The binder covers a patch on a bacterial RidA family protein where a short stretch of helix and two loops present hydrophobic side chains among charged ones. The binder itself is a helical minibinder of 87 residues.

Target sequence: MSQKETSTGNHQKKLINPAGTEVIYDSMQFSQAVQVGGMIWISGQVGMNEKFEMAEGIEAQTRQAFINLKRVLDEAGGSLEDIVELVTYHLSMSDMRKFAKVKSEFFPDNYPAWTAIGINELVLPGLLVEIRATAVITKLM

Starting binder sequence: MSAELRRQLDEAQALGERLYRELEERGDAGRSNPDDRFVLLMLQPHAGVVKKVLDPTVSEEEKRHLIRLIRLLLAAAEQRLRREAAQ

Co-folded model of the target and the binder:
């Protein structure tokens, strides 16, 4: 079987950049997500909306980050239920109770894998949390 | 573009120019450090966003969003540069 046949199917990258994020793609040179077949790797989402307004406080930033994550998945034809893994980065681990409360609103059951890590800083001042996800859309596999 | 947005853009560009000048001065004085590369990385995207703000086909509301982004990128660069100076 030639390499050409295996390289043209589900192995091609599909770049996912919901409306309003094109300037990030163009200016910072990364996609909101990359899809190969049924697999989706989603760049870390933060508590800033599509108008570049940063939400105030950990609960609002967490909610906004999950809203952004859902928007990326909607663009890819998936949903939050397709997430298999979350890796979350927290400026303060003391925020964990409030973070988890908001997370439960978005994941009421069938919980994804989860790693939570305390970090020293995020890329923009004022950010408190970043959420990276990997999803699998079985209907596209 | 409104007078308010022009003022905000002018303030942001002035900050960017000051930050670039400060980095240049560090280099000329032999005081560069590894984090200068990250500061430049944050400053570079703001120039591309400024081009979009100046595009007459971009709506006033979208220009407002883009200026907010420019301010965030410059704040990140300034915060990093000030930390380096304190070390």
């Amino acid at each position: 079987m030639s390499q050409k046949e295996t390289s043209t199917g589900n192995h091609q990258k599909k770049l996912i950049n919901p409306a309003g994020t094109e300037v990030i793609y163009d200016s910072m040179q990364f996609s909101q997500a990359v899809q190969v077949g049924g697999m989706i790797w989603i760049s870390g989402q933060v508590g800033m909306n599509e108008k570049f307004e940063m939400a105030e406080g950990i609960e609002a930033q967490t909610r906004q980050a999950f809203i952004n994550l859902k928007r990326v998945l909607d663009e890819a034809g998936g949903s939050l239920e397709d997430i298999v893994e979350l890796v979350t980065y927290h400026l303060s681990m003391s925020d964990m109770r409030k973070f988890a409360k908001v997370k439960s609103e978005f994941f009421p059951d069938n919980y994804p894998a989860w790693t939570a890590i305390g970090i020293n800083e995020l890329v923009l001042p004022g950010l408190l949390v970043e959420i990276r996800a990997t999803a699998v859309i079985t209907k596209l596999m | 573009m409104s007078a308010e947005l022009r003022r905000q853009l002018d303030e942001a560009q002035a900050l960017g120019e000051r930050l670039y000048r400060e980095l240049e001065e560090r280099g000329d004085a032999g005081r560069s450090n590894p984090d200068d590369r990250f500061v430049l990385l944050m400053l570079q995207p703001h120039a591309g966003v400024v081009k979009k703000v100046l595009d007459p086909t971009v709506s006033e509301e979208e220009k407002r969003h883009l200026i907010r982004l420019i301010r965030l990128l410059l704040a990140a660069a300034e915060q990093r540069l000030r930390r380096e100076a304190a070390q």

All structures and effects on binding described here came from a prediction model, and none was measured at the bench.

At the start, the binder's second and third helices lay against the target's helix around Val23 and its loops around Phe52 and Leu124. The first design put alanine in place of Arg68, a third-helix residue that hydrogen-bonded to the backbone of target Lys51 and rested against Phe52 and Glu53. If I had to sum up the prediction in a word, it'd be worse. Alanine only grazed Lys51 and Phe52, so the lost reach and hydrogen bond probably explain the drop.

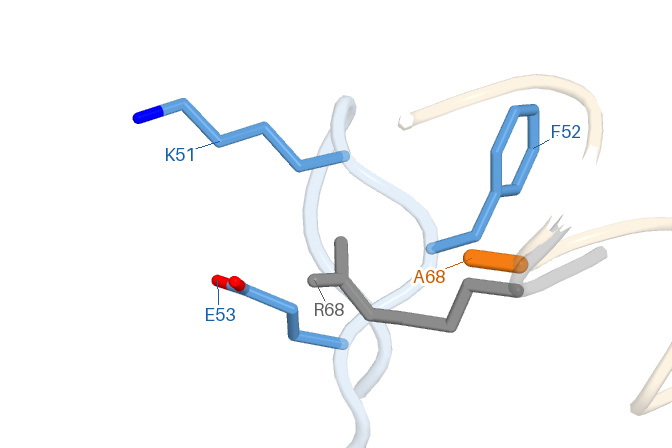
Alanine (orange) in place of Arg68 (gray), with target Lys51, Phe52 and Glu53 in blue. The close-ups each come from a single predicted structure, whose polar contacts are dashed; the discussion ignores those that don't recur across predictions.

On the second helix came aspartate in place of Met42, which had touched target Val123. According to the prediction, this variant bound about as well as the starting design, and it was not kept. Aspartate found no steady partner, and binder Ala76 lost contact with target Leu124, suggesting that neither contact mattered much.

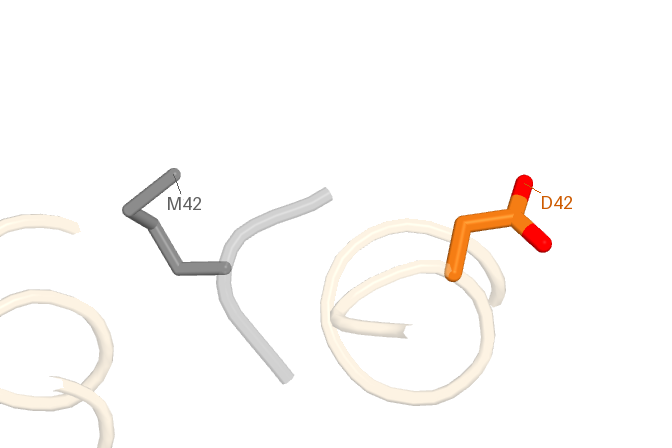
Aspartate in place of Met42, with the old binder laid onto the new pose and no target residue near enough to draw.

Consider phenylalanine in place of Ala76, which sat on the third helix against target Leu124 and Pro125. Predicted binding became far worse. The ring kept both neighbours and added Val123, but binder Met42, Pro45 and Lys52 each lost a contact. The extra bulk may have disturbed the seating of the second helix.

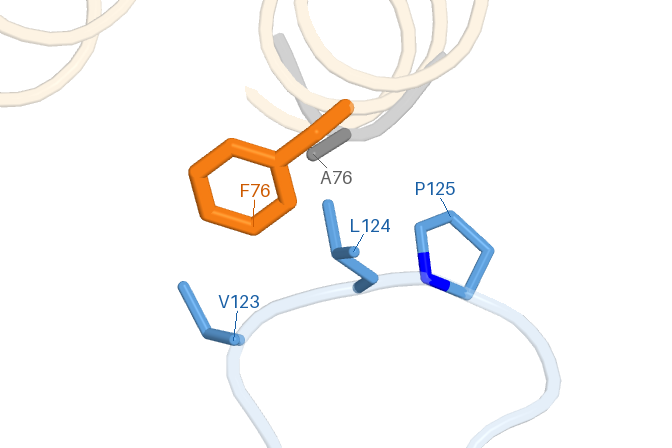
Phenylalanine in place of Ala76, with target Val123, Leu124 and Pro125.

The next design had glutamate in place of Leu69, a third-helix residue nestled against target Val23, Ile24 and Phe52. This was predicted to weaken binding greatly. The binder could no longer be placed with confidence, plausibly because burying a charge among hydrophobic groups is costly.

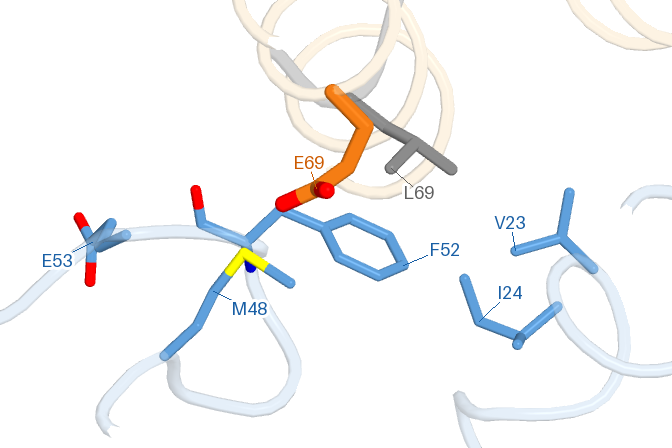
Glutamate in place of Leu69, laid onto the earlier pose, with target Val23, Ile24 and Phe52.

Earlier along that helix came arginine in place of Glu62, which had no stable contact with the target. In a word, the predicted binding was better. Arginine hydrogen-bonded to the backbone of target Gly20 and Glu50, a likely source of the gain, since it can donate to carbonyl oxygens and a carboxylate cannot. This became the best design so far, and later designs carried Arg62.

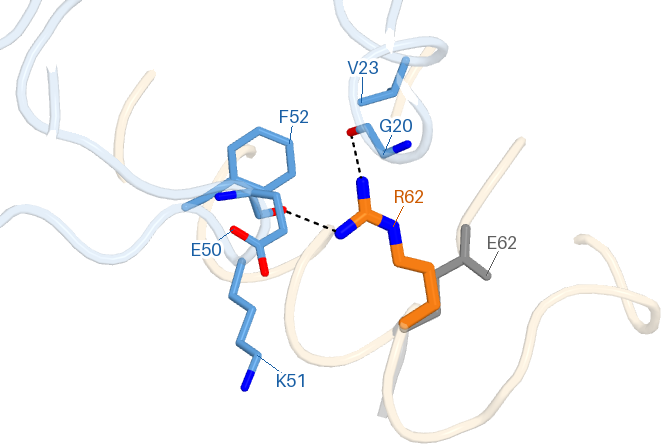
Arginine in place of Glu62, with target Gly20, Val23, Glu50, Lys51 and Phe52.

Leucine then went in place of Arg80, which reached from the third helix to form a salt bridge with target Glu121 and a hydrogen bond to the backbone of Leu122. According to the prediction, the variant bound far worse than the best design so far. Leucine made no lasting contact, and the loss of those polar links probably accounts for the result.

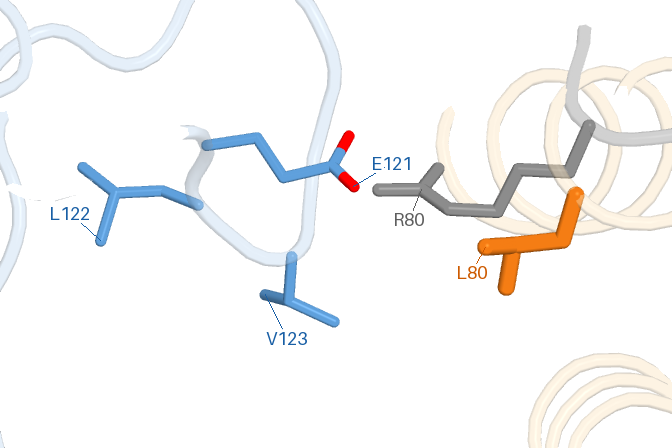
Leucine in place of Arg80, with target Glu121, Leu122 and Val123.

Take tyrosine in place of Val49, a second-helix residue that leaned on target Val23. Modelled binding fell sharply. Tyrosine touched both Val23 and Ser27, but binder Leu73 came away from target Met28, as though the ring were too large to let the surfaces close.

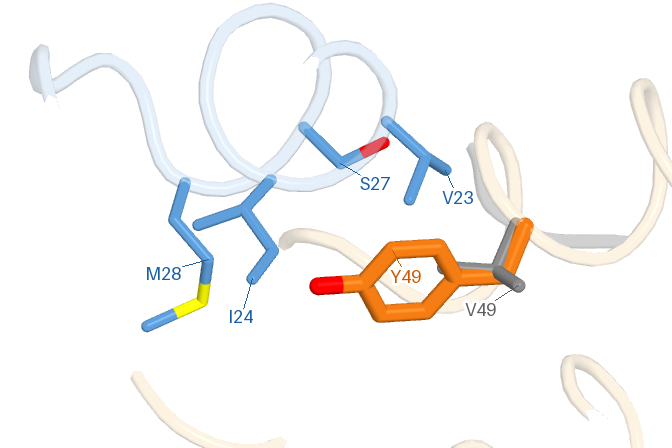
Tyrosine in place of Val49, with target Val23, Ile24, Ser27 and Met28.

Another design put histidine in place of Leu72, on the third helix, where leucine lightly brushed target Met48, Phe52, Met54 and Leu124. The edit was predicted to weaken binding severely, and no reliable pose emerged. Light as those contacts were, their hydrophobic setting seems ill suited to a polar ring.

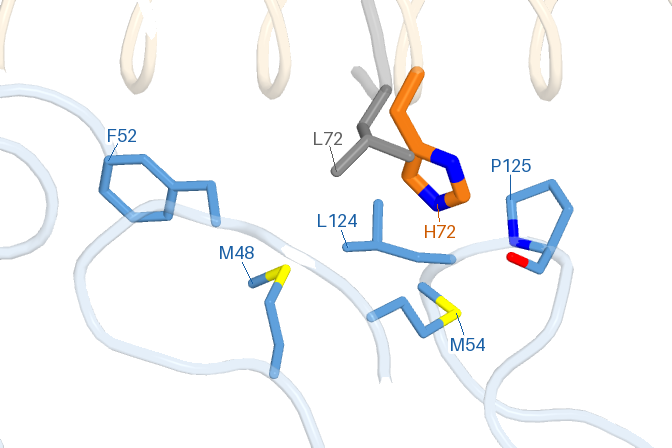
Histidine in place of Leu72, laid onto the earlier pose, with target Met48, Phe52, Met54 and Leu124.

Methionine in place of Arg68 revisited the residue that held the target's Lys51 backbone and lay along Phe52 and Glu53. Summed up briefly, the prediction was far worse. Only the Phe52 contact survived. Together with the alanine result, this suggests that the site needs arginine's polar head and that length alone is insufficient.

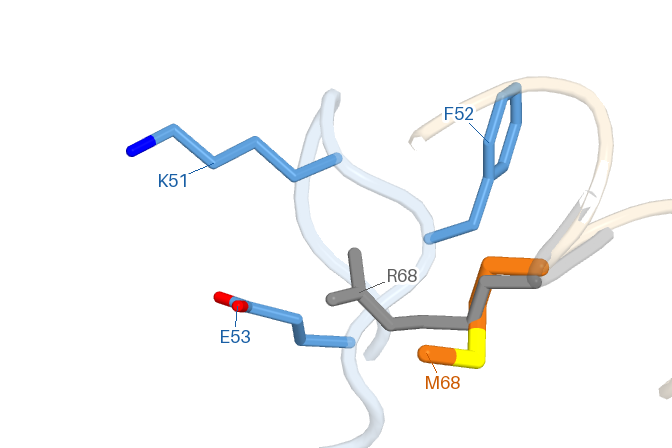
Methionine in place of Arg68, with target Lys51, Phe52 and Glu53.

Next was tyrosine in place of Phe38, a second-helix residue then just skimming target Val123. By the prediction, this variant bound much like the best design so far, so phenylalanine stayed. Tyrosine hydrogen-bonded to the Val123 backbone, and binder Lys52 regained a contact with target Val23. However, binder Met42 left Val123 and binder Arg83 lost its salt bridge to target Glu121, so the changes may have cancelled.

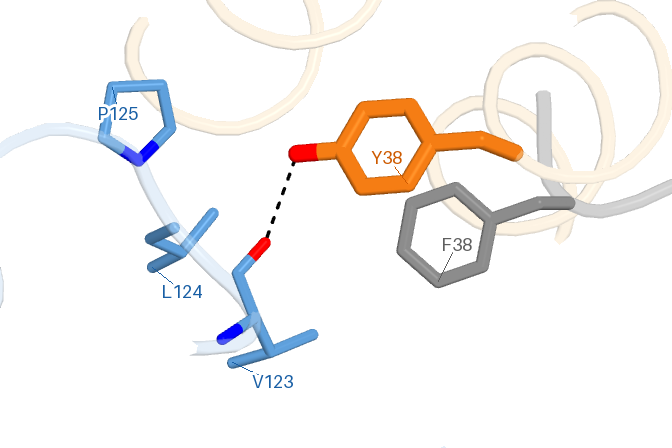
Tyrosine in place of Phe38, with target Val123, Leu124 and Pro125.

Consider lysine in place of Arg83, the other third-helix partner of target Glu121. It left predicted binding about the same and was not carried forward. Lysine scarcely reached the glutamate, which suggests that this salt bridge was dispensable.

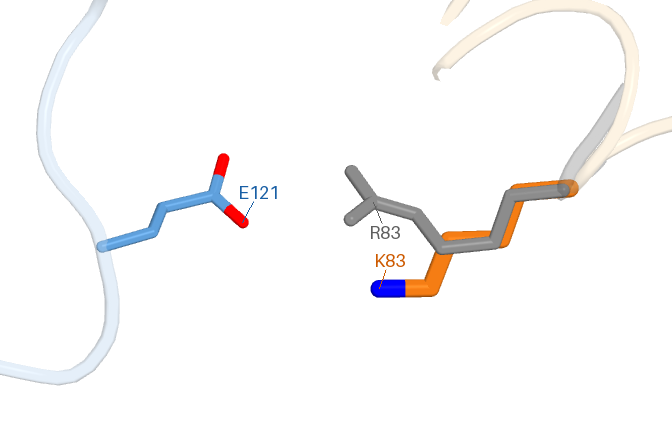
Lysine in place of Arg83, with target Glu121.

Glutamine in place of Ala76 changed the small residue facing target Leu124 and Pro125 again. It was predicted to weaken binding greatly, leaving the binder's position uncertain. With an aromatic and a polar replacement both faring badly, limited room is the simplest explanation.

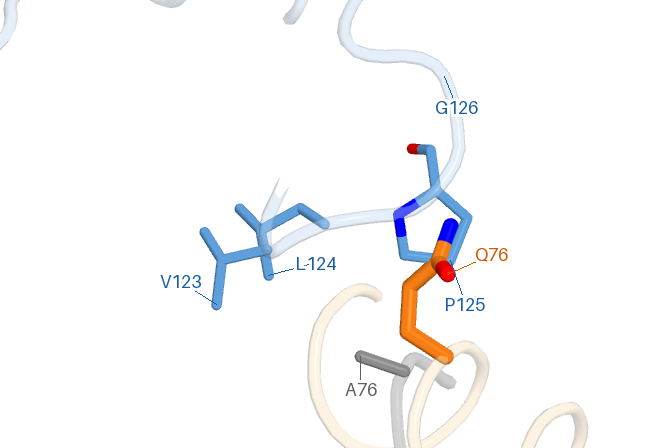
Glutamine in place of Ala76, laid onto the earlier pose, with target Val123, Leu124, Pro125 and Gly126.

Then came lysine in place of Leu69, which in the best design so far contacted target Ile24 and Phe52. I'd sum up the computed outcome as far worse. As with glutamate, there was no trustworthy pose, so this hydrophobic spot appears to reject charge of either sign.

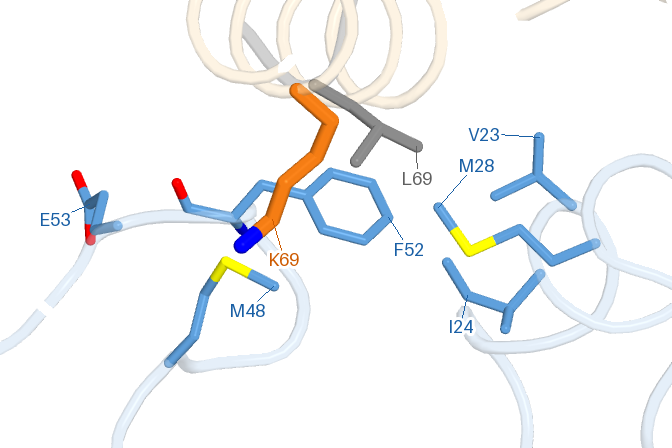
Lysine in place of Leu69, laid onto the earlier pose, with target Val23, Ile24, Met28, Met48 and Phe52.

Isoleucine in place of Leu69 altered the branching of that same side chain beside target Ile24 and Phe52. According to the prediction, it bound far worse than the best design so far. It kept Phe52 but traded Ile24 for target Met48. Shape therefore seems to matter as well as hydrophobicity, although this modest shift hardly explains so large a drop.

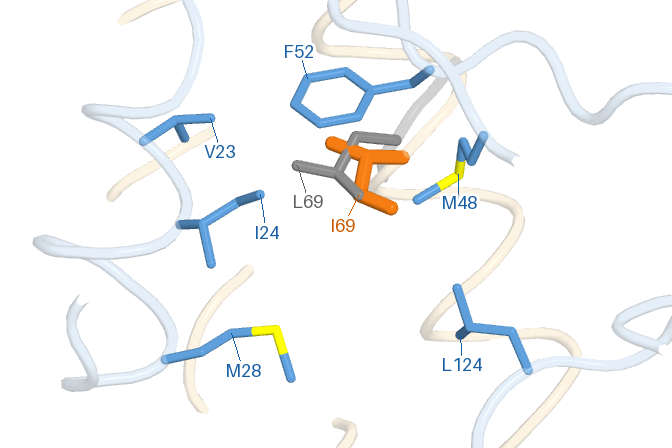
Isoleucine in place of Leu69, with target Ile24, Met48, Phe52 and their neighbours.

Now take alanine in place of Pro45, which lay in the second helix against target Ser27 and Met28. Predicted binding improved, making this the best design so far, with Ala45 carried forward. Alanine made only glancing contact with those residues, so the contacts do not explain the gain. Proline lacks a backbone amide hydrogen, and replacing it may have allowed a more regular helix.

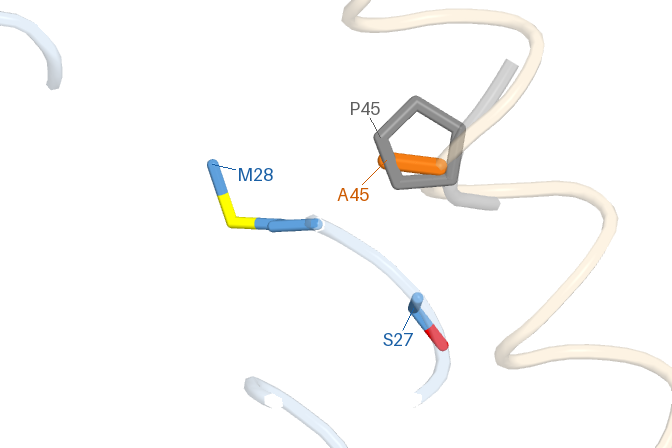
Alanine in place of Pro45, with target Ser27 and Met28.

On that background, asparagine went in place of Val49, which still rested on target Val23. The edit was predicted to weaken binding. Asparagine exchanged that contact for a hydrogen bond to target Ser27, while binder Met42 and Ala45 settled against target Met28 and Ser27 respectively. These gains apparently did not compensate, and with the tyrosine result they point to a preference for a compact hydrophobic residue.

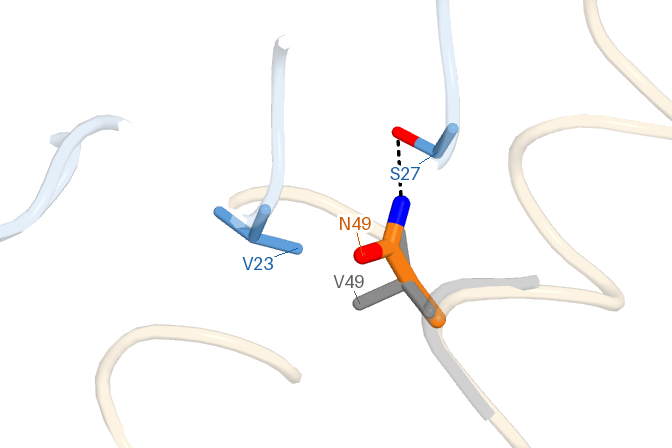
Asparagine in place of Val49, with target Val23 and Ser27.

The best design overall carried arginine in place of Glu62 and alanine in place of Pro45. It was predicted to bind far better than the start, with a confidently modelled interface.

Final binder sequence: MSAELRRQLDEAQALGERLYRELEERGDAGRSNPDDRFVLLMLQAHAGVVKKVLDPTVSEERKRHLIRLIRLLLAAAEQRLRREAAQ

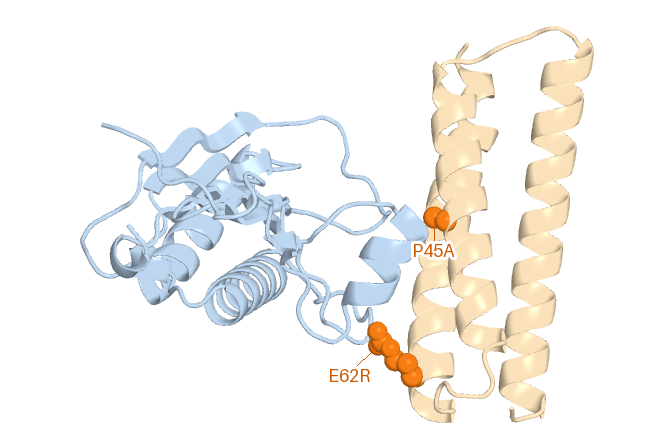
The final complex, with the target pale blue, the binder pale orange, and binder Arg62 and Ala45 as orange spheres.

For this target, the predictions favor a closely fitted hydrophobic centre flanked by arginines. In the centre, binder Leu69 meets target Val23, Ile24 and Phe52, binder Leu72 meets target Leu124, and binder Val49 meets target Val23. Binder Leu66 and Leu73 also line the interface, though neither was edited. On one flank, binder Arg62 and Arg68 donate hydrogen bonds to the target backbone at Gly20, Glu50 and Lys51. On the other, binder Arg80 pairs with target Glu121.

The predictions also favor alanine at binder positions 45 and 76, while positions 38, 42 and 83 each tolerated the one replacement tried. They argue against charge or altered branching at 69, a polar ring at 72, bulk at 49 or 76, a polar residue at 49, and nonpolar replacements for the arginines at 68 and 80.